# A nanobody against an Fe2+/Zn2+ uptake regulation protein

The target, an Fe2+/Zn2+ uptake regulation protein from Eubacteriales: MNYSKQRETIYKILSGTKSHPTAEWIYEETKKVLPSVSLGTVYRNLGMLETAGLVKKVSTTLDTEHYDADVSPHAHFVCLKCGRIFDIFCDFDEVNKAATLKGFRTLSAELTATGCCPDCAHQIDTSDGLSSENI

The starting nanobody: QVQLVESGGGLVQAGGSLRLSCAASGFTFKIAYMAWYRQAPGKEREWVAAINVFNGVIRYADSVKGRFTISRDNAKNTVYLQMNSLKPEDTAVYYCNVRTLSDDSGRSSYWGQGTQVTVSA

Predicted complex (target, then binder):
């Protein structure tokens, strides 16, 4: 049994948020419960959780890695104005079909969109009183 | 050794119901992600539904929302898929998948052998 209190604590912290945090954020939250934890230990346990398929890195254009404990298929939206990452729930069937037709065996597929989140779009619209929010 | 055994498949008419079971053994249910996949002839395996054993979060593919319900019996280490309002498009071999942390280095994802579901028009 490779059960670890440190790994369970890190997993619980990550599973308790939808903000797609960085390892540094997870480390600061973990220190509140396990004061002796190191940042290196947090990275190691996130890596083990990722290898197990229980956690994934969010594919983004941001400079830092972000993590997600929701490993069920879904997409992400990165707001370029505020840097927040949001969940978008959609199916990836067409990507998987296209890869299979070309002879690939897909292990994972990710979709990340970039743009402006509703809050940042409302900030722009509030200054002019108009919204350009799309479908 | 980790073992997953699916059962409950069969032949059913469109509009009917089936309940699939995935009985798991050989690991401790502390941190686990348990999912149902299906594979129709000539198509690739597709994700259907999942439950995170640790925090109880449940997700469904859009194609089955409102018709399928995933649930878990912790005492039996068993995950269920209740399939209602079945359509011919649901015809597939259904597989159980578990992702977990184990004492075995490098192995964390396990598959059952599958159970056939056939929905006739």
């Amino acid at each position: 049994m490779n059960y670890s209190k440190q790994r369970e604590t890190i997993y619980k912290i990550l599973s308790g948020t939808k903000s797609h945090p960085t390892a540094e954020w997870i480390y600061e939250e973990t220190k509140k419960v396990l004061p002796s934890v190191s940042l290196g230990t947090v990275y190691r346990n996130l890596g083990m959780l990722e290898t197990a398929g229980l956690v994934k890195k969010v594919s983004t254009t941001l400079d830092t890695e972000h993590y997600d404990a929701d490993v069920s298929p879904h997409a992400h939206f990165v707001c370029l104005k505020c840097g927040r990452i949001f969940d978008i729930f959609c199916d990836f069937d067409e990507v998987n079909k296209a890869a299979t037709l070309k002879g690939f065996r897909t292990l994972s597929a990710e979709l990340t969109a970039t743009g402006c989140c509703p809050d940042c779009a409302h900030q722009i619209d509030t200054s002019d009183g108009l919204s350009s929010e799309n479908i | 050794q980790v073992q997953l055994v699916e059962s409950g498949g069969g032949l059913v008419q469109a509009g009917g119901s089936l309940r699939l079971s995935c009985a798991a053994s050989g690991f401790t249910f502390k941190i686990a992600y348990m999912a149902w996949y299906r594979q129709a002839p000539g198509k690739e395996r597709e994700w259907v539904a999942a439950i995170n054993v640790f925090n109880g979060v449940i997700r469904y593919a859009d194609s089955v929302k409102g018709r399928f319900t995933i649930s878990r019996d912790n005492a039996k280490n068993t995950v269920y898929l209740q399939m209602n309002s079945l359509k011919p498009e649901d015809t597939a071999v259904y597989y159980c998948n578990v992702r977990t942390l184990s004492d075995d280095s490098g192995r964390s994802s396990y598959w059952g052998q599958g159970t056939q579901v056939t929905v006739s028009a």

Residues are numbered sequentially along each chain, not by an antibody scheme. Every structure and effect described here came from a computer model of the complex, not from experiment.

The site spanned helical stretches of the target, from Ser4 to Ser15 and Met48 to Ala52, and loops carrying Gly53, Leu54, Asp70 to Pro73 and Phe89. The binder's CDR1 and CDR2 lay against target Tyr11, while CDR3 reached from the target's N-terminus to Leu54. Binder Trp47 rested on target Ser72 and Pro73, and binder Arg59 formed a salt bridge with target Asp70.

## CDR3 and the surface around target Leu54

The first mutant combined Y33R, N55H, R99D and L101H. Binder Tyr33 had lain against target Val71 and hydrogen-bonded to Ser72, and binder Asn55 had grazed target Ser15. In CDR3, Arg99 had bonded to the target's Gly53 backbone, and Leu101 had rested on target Arg7 and Leu54. The mutant ranked far worse, and the model could not place it reliably. Charge reversal and lost hydrophobic packing were both plausible causes.

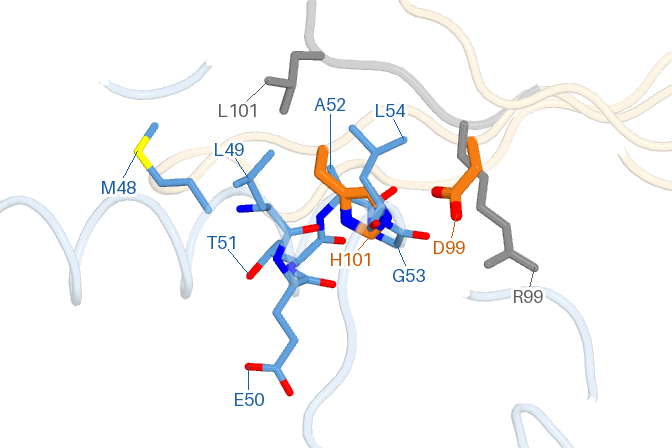
L101H and R99D laid onto the earlier pose near target Ala52, Gly53 and Leu54, with old side chains gray, new ones orange and target residues blue. Dashes in these pictures mark polar contacts in a single prediction; the text goes by what most predictions agree on, which may be fewer bonds.

Next came T28N, Y33D, T100I and L101H. Besides Tyr33 and Leu101, these replaced Thr28, which had no lasting contact, and Thr100, which brushed target Ala52 and Leu54. This mutant also underperformed badly in silico, with no dependable pose. Polar replacements at 33 and 101 were again suspects, but could not be separated.

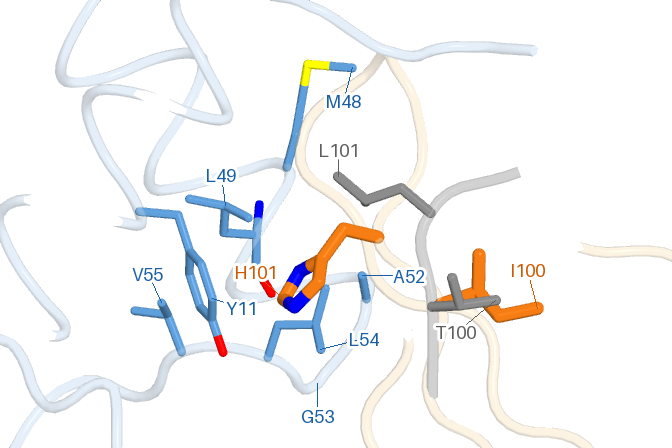
L101H and T100I laid onto the earlier pose beside target Tyr11, Ala52 and Leu54.

S105P and S108A changed two CDR3 serines. Ser105 had made no steady contact, whereas Ser108 had touched target Ala52 and hydrogen-bonded to the Thr51 backbone. The pair ranked better and became the best design so far. Pro105 lightly met target Thr51, and Ala108 skimmed Thr51, Ala52 and Gly53. Such faint contacts explained little, though proline may have stiffened the loop in a useful shape.

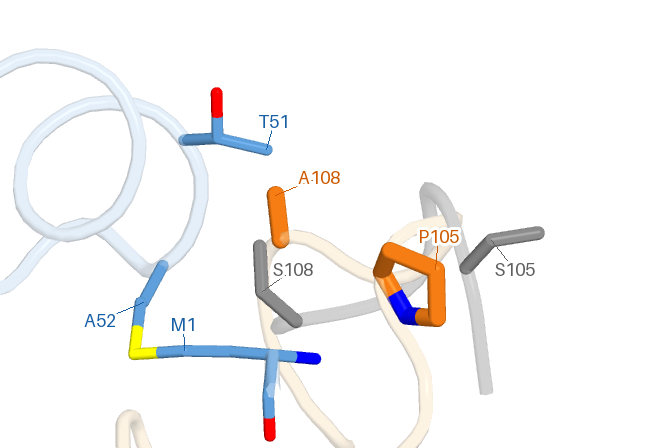
S108A and S105P near target Met1, Thr51 and Ala52.

On that background, L101N and D104S replaced the leucine, now against target Met1, Arg7 and Leu54, and an aspartate that only grazed Met1. The ranking fell steeply, and no trustworthy pose emerged. Asparagine is close to leucine in size but polar, so it probably suited this largely nonpolar contact poorly.

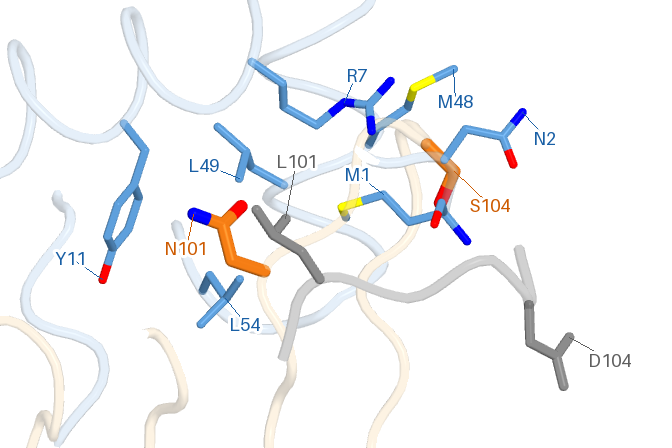
L101N and D104S laid onto the earlier pose near target Met1, Arg7 and Leu54.

## The target's Tyr11 helix and Ser72 loop

A32I, F54A, L101M and S102W were tried together. Alongside Leu101, binder Ala32 had brushed target Leu54, binder Phe54 had covered target Tyr11, Lys12 and Ser15, and Ser102 had made a backbone hydrogen bond with target Met1. The mutant ranked far below the best design so far and could not be placed with confidence. Removing the ring or adding bulk at 32 and 102 could each have spoiled the fit.

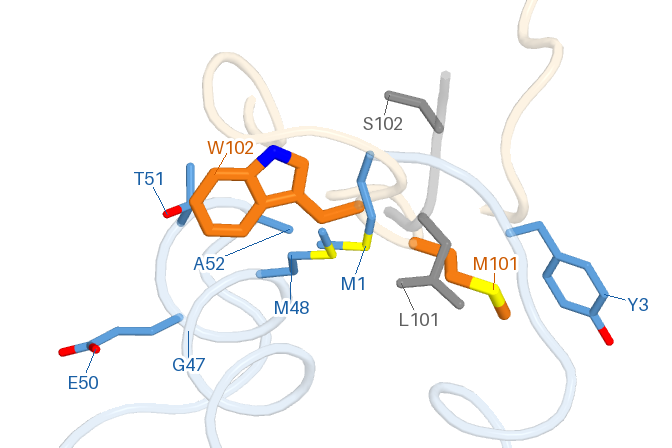
L101M and S102W laid onto the earlier pose near target Met1, Met48 and Thr51.

Another mutant carried A32V, N52Q, F54L and R99G, revisiting Ala32, Phe54 and Arg99 and lengthening Asn52, which had hydrogen-bonded to target Tyr11. It underperformed by a wide margin. The pose shifted: Val32 met target Tyr11 and Leu54, Gln52 bonded to the target's Ala69 backbone instead, and the leucine at binder position 54 reached only Tyr11. Gly99 lost the bond to target Gly53. Several anchors had changed at once, which probably let the binder slide.

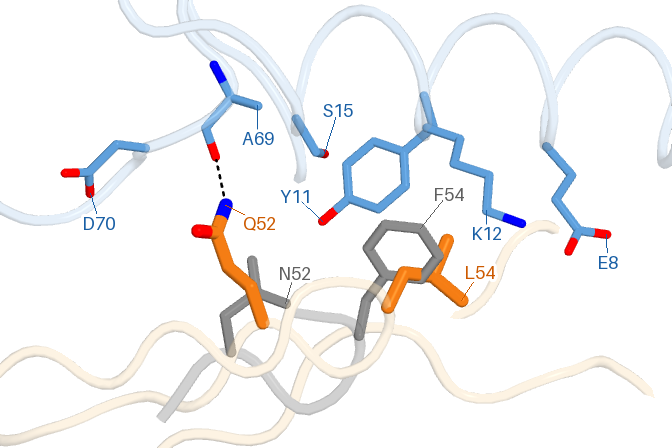
F54L and N52Q among target Tyr11, Lys12, Ser15 and Ala69.

K30I and Y33L removed Lys30, by then salt-bridged to target Glu8, and the tyrosine on target Val71 and Ser72. This mutant ranked worse. Ile30 settled against target Tyr3, while Leu33 made only glancing contact with target Leu54 and Val71. Neither could supply the lost polar interaction, and either loss might have been responsible.

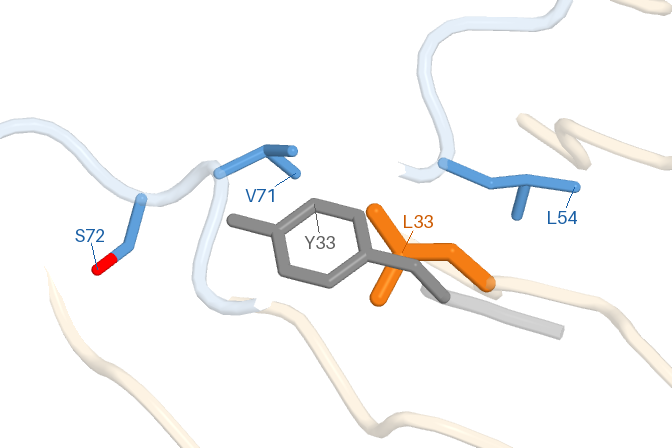
Y33L beside target Leu54, Val71 and Ser72.

N55S and L101F shortened the asparagine at the edge of target Ser15 and enlarged the leucine on target Met1, Arg7 and Leu54. The result was a far worse ranking, without a reliable pose. Since Asn55 had contributed little contact, the likelier reading was that position 101 needed a particular shape as well as hydrophobicity.

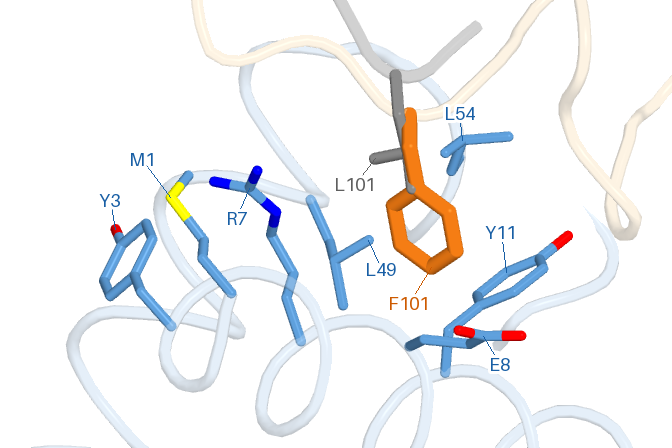
L101F near target Arg7, Tyr11, Leu49 and Leu54.

K30Q, I31A, Y33M and S102F followed. These altered the partners of target Glu8, Ser72 and Met1, along with Ile31, which had lain against target Glu8, Tyr11 and Leu54. In silico, the mutant underperformed heavily. Phe102 spread over target Tyr3, Arg7, Glu8 and Tyr11, but the pose moved. Gln30 lost steady contact, Trp47 left target Ser72 and Pro73, and Arg59 lost its salt bridge. The new ring may have gained its footing at the expense of the opposite side of the interface.

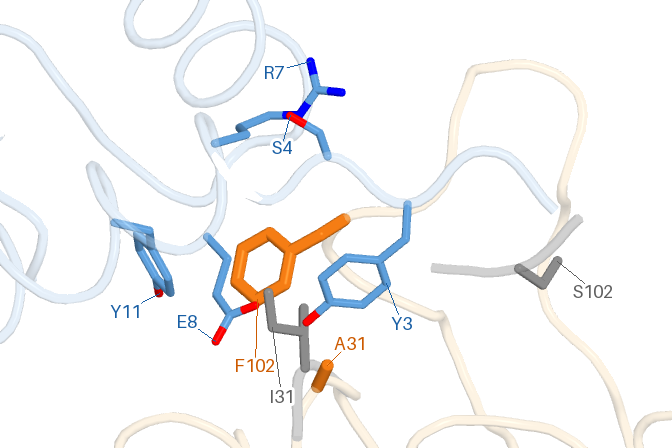
S102F and I31A near target Tyr3, Arg7, Glu8 and Tyr11, with the old binder laid onto the new pose.

A32G and S102A trimmed the alanine that brushed target Leu54 and the serine whose backbone bonded to target Met1. The mutant outperformed the best design so far and replaced it. The Gly32 backbone hydrogen-bonded to target Tyr11, while Ala102 just reached Arg7. Binder Lys30 and Phe54 gained packing on target Glu8 and Asn55 bonded to the Ser15 backbone, although Ile31 lost contact with that helix. Smaller residues seemingly let the loops reseat, but neither mutation was tested alone.

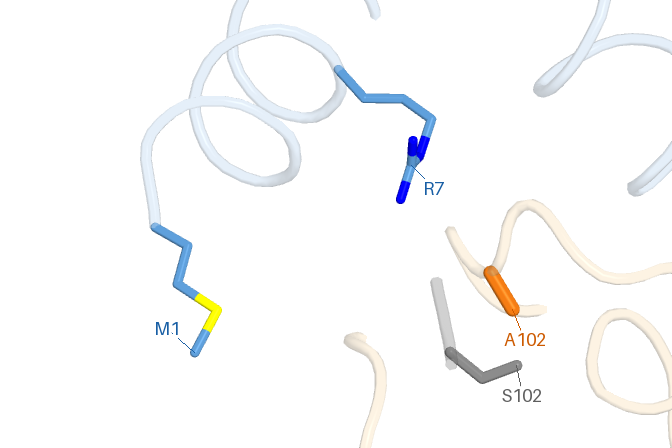
S102A near target Met1 and Arg7.

## CDR3 beside target Arg7 and Thr51

T100K, L101M, D103E and A108S were made in this new design. Thr100 had grazed target Ala52 and Leu54, and Leu101 had sat on target Glu8, Tyr11 and Leu54, its backbone bonded to Arg7. Asp103 had brushed target Tyr3, Arg7 and Met48, and Ala108 had rested on Ala52. The mutant ranked far worse. Yet Met101 packed broadly, Glu103 engaged target Asn2, Ser4 and Arg7, and Lys100 and Ser108 kept their predecessors' contacts. Pro105 did leave target Thr51, but the contacts offered no clear explanation.

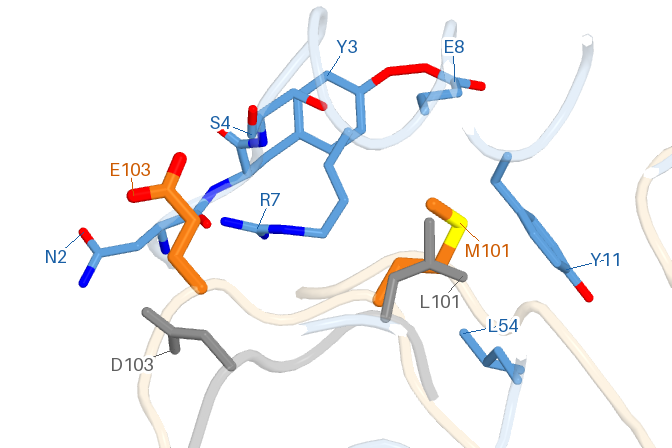
L101M and D103E near target Asn2, Arg7, Tyr11 and Leu54.

K30R and D103A exchanged the lysine paired with target Glu8 and shortened that lightly engaged aspartate. The ranking was essentially unchanged, and neither mutation was kept. Arg30 preserved the salt bridge and Ala103 lay against target Met48, suggesting that either positive side chain could serve at 30 and that 103 did not need its charge here.

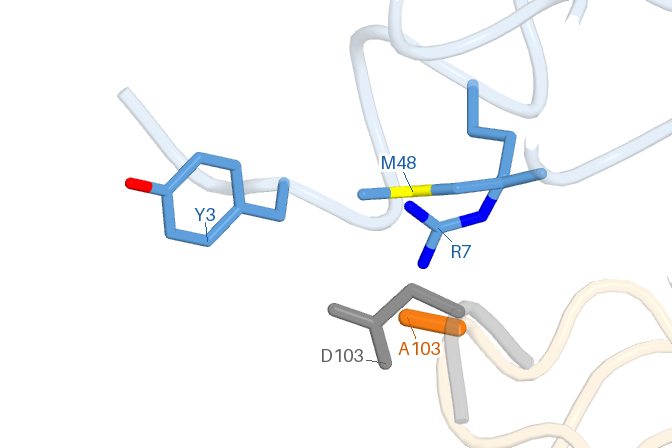
D103A near target Tyr3, Arg7 and Met48.

## Target Gly53, Val71 and their neighbors

Y33L was then paired with R99Y. Tyr33 had touched target Val71 and bonded to Ser72, while Arg99 had lain along target Gly53 and Leu54, bonding to the Gly53 backbone. This combination underperformed severely, and its placement was uncertain. Tyrosine lacks arginine's flexible reach and charge, so it may have been unable to hold that backbone.

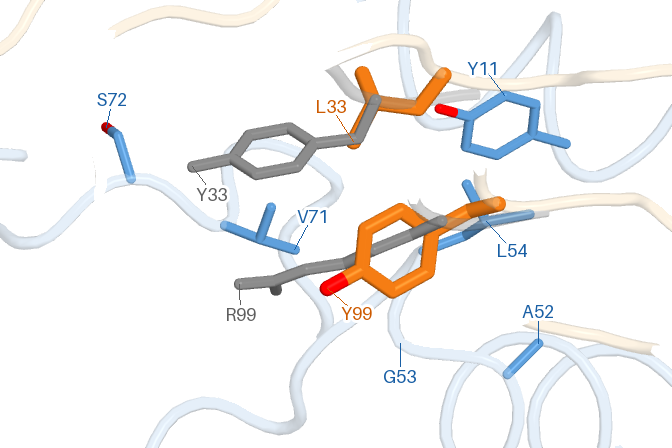
R99Y and Y33L near target Gly53, Leu54, Val71 and Ser72.

F29G, Y33L, G106H and S109N changed the same tyrosine and three residues with no persistent target contact. This mutant ranked better and was carried forward. His106 packed against target Thr51, Asn109 grazed Ala52, Gly29 made no steady contact, and Leu33 only skimmed target Leu54 and Val71. Elsewhere, binder Arg59 gained a hydrogen bond to target Ser72, Asn52 bonded to target Ser15, and Leu101 reached target Leu49. No single mutation could be credited, but Tyr33 was evidently dispensable here. That pointed to K30I and R99Y as the likelier liabilities in the earlier Y33L mutants.

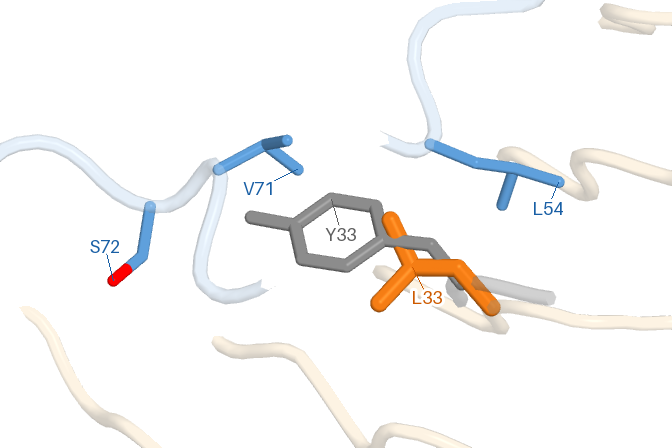
Y33L next to target Leu54, Val71 and Ser72.

L101R and P105T replaced a leucine now nestled among target Arg7, Glu8, Tyr11, Leu49 and Leu54, and a proline resting on target Met48 and Thr51. The mutant ranked far worse and had no convincing pose. Burying a positive charge near target Arg7 was probably costly, and threonine may also have loosened the loop.

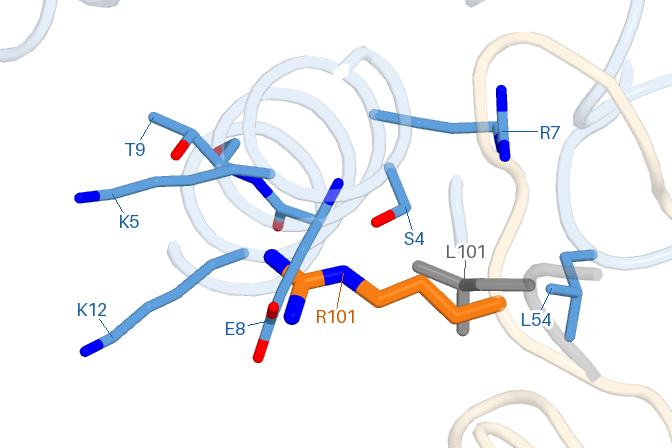
L101R laid onto the earlier pose near target Arg7, Glu8 and Leu54.

F54L and D104S changed the ring covering target Glu8, Tyr11 and Lys12, and an aspartate with no stable contact. The mutant fell far short in silico. The new leucine kept target Tyr11 and Lys12 but missed Glu8, while Asn55 lost its packing on target Ser15 and Leu101 on target Leu49. Leucine probably covered the helix less well, although Ser104, which made no steady contact, could have altered CDR3's shape.

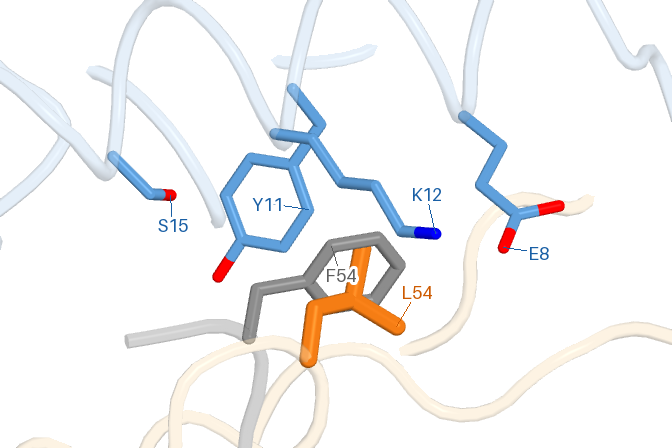
F54L against target Glu8, Tyr11, Lys12 and Ser15.

## What this target wants from a binder

The best design overall carried F29G, A32G, Y33L, S102A, S105P, G106H, S108A and S109N. It ranked far better than the start, with a confidently predicted interface.

Its sequence: QVQLVESGGGLVQAGGSLRLSCAASGFTGKIGLMAWYRQAPGKEREWVAAINVFNGVIRYADSVKGRFTISRDNAKNTVYLQMNSLKPEDTAVYYCNVRTLADDPHRANYWGQGTQVTVSA

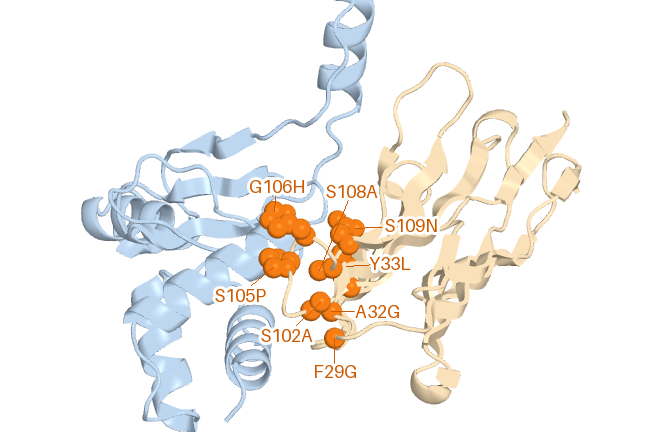
The whole final complex, with the target pale blue, the binder pale orange and side chains that differ from the start as orange spheres.

The predictions favored leucine at binder position 101 among target Arg7, Tyr11, Leu49 and Leu54, phenylalanine at 54 across the Tyr11 helix, and arginine at 99 on the Gly53 backbone. Every mutant altering one of these ranked far worse, though always with other mutations present.

Around that core, they favored a positive residue at 30 facing target Glu8, small residues at 32 and 102, and Pro105, His106 and Ala108 along target Met48, Thr51 and Ala52. Binder Asn52 and Asn55 supplied hydrogen bonds to the Tyr11 helix, while Trp47 and Arg59, never mutated, held the target's Asp70 to Pro73 loop. Position 33 could take tyrosine or leucine. Asp103 ended in a salt bridge with target Arg7, though it had earlier been replaceable.

The predictions argued against polar, charged or differently shaped residues at 101, smaller ones at 54, bulk at 32 or 102, and new contacts gained by pulling the binder off its existing anchors.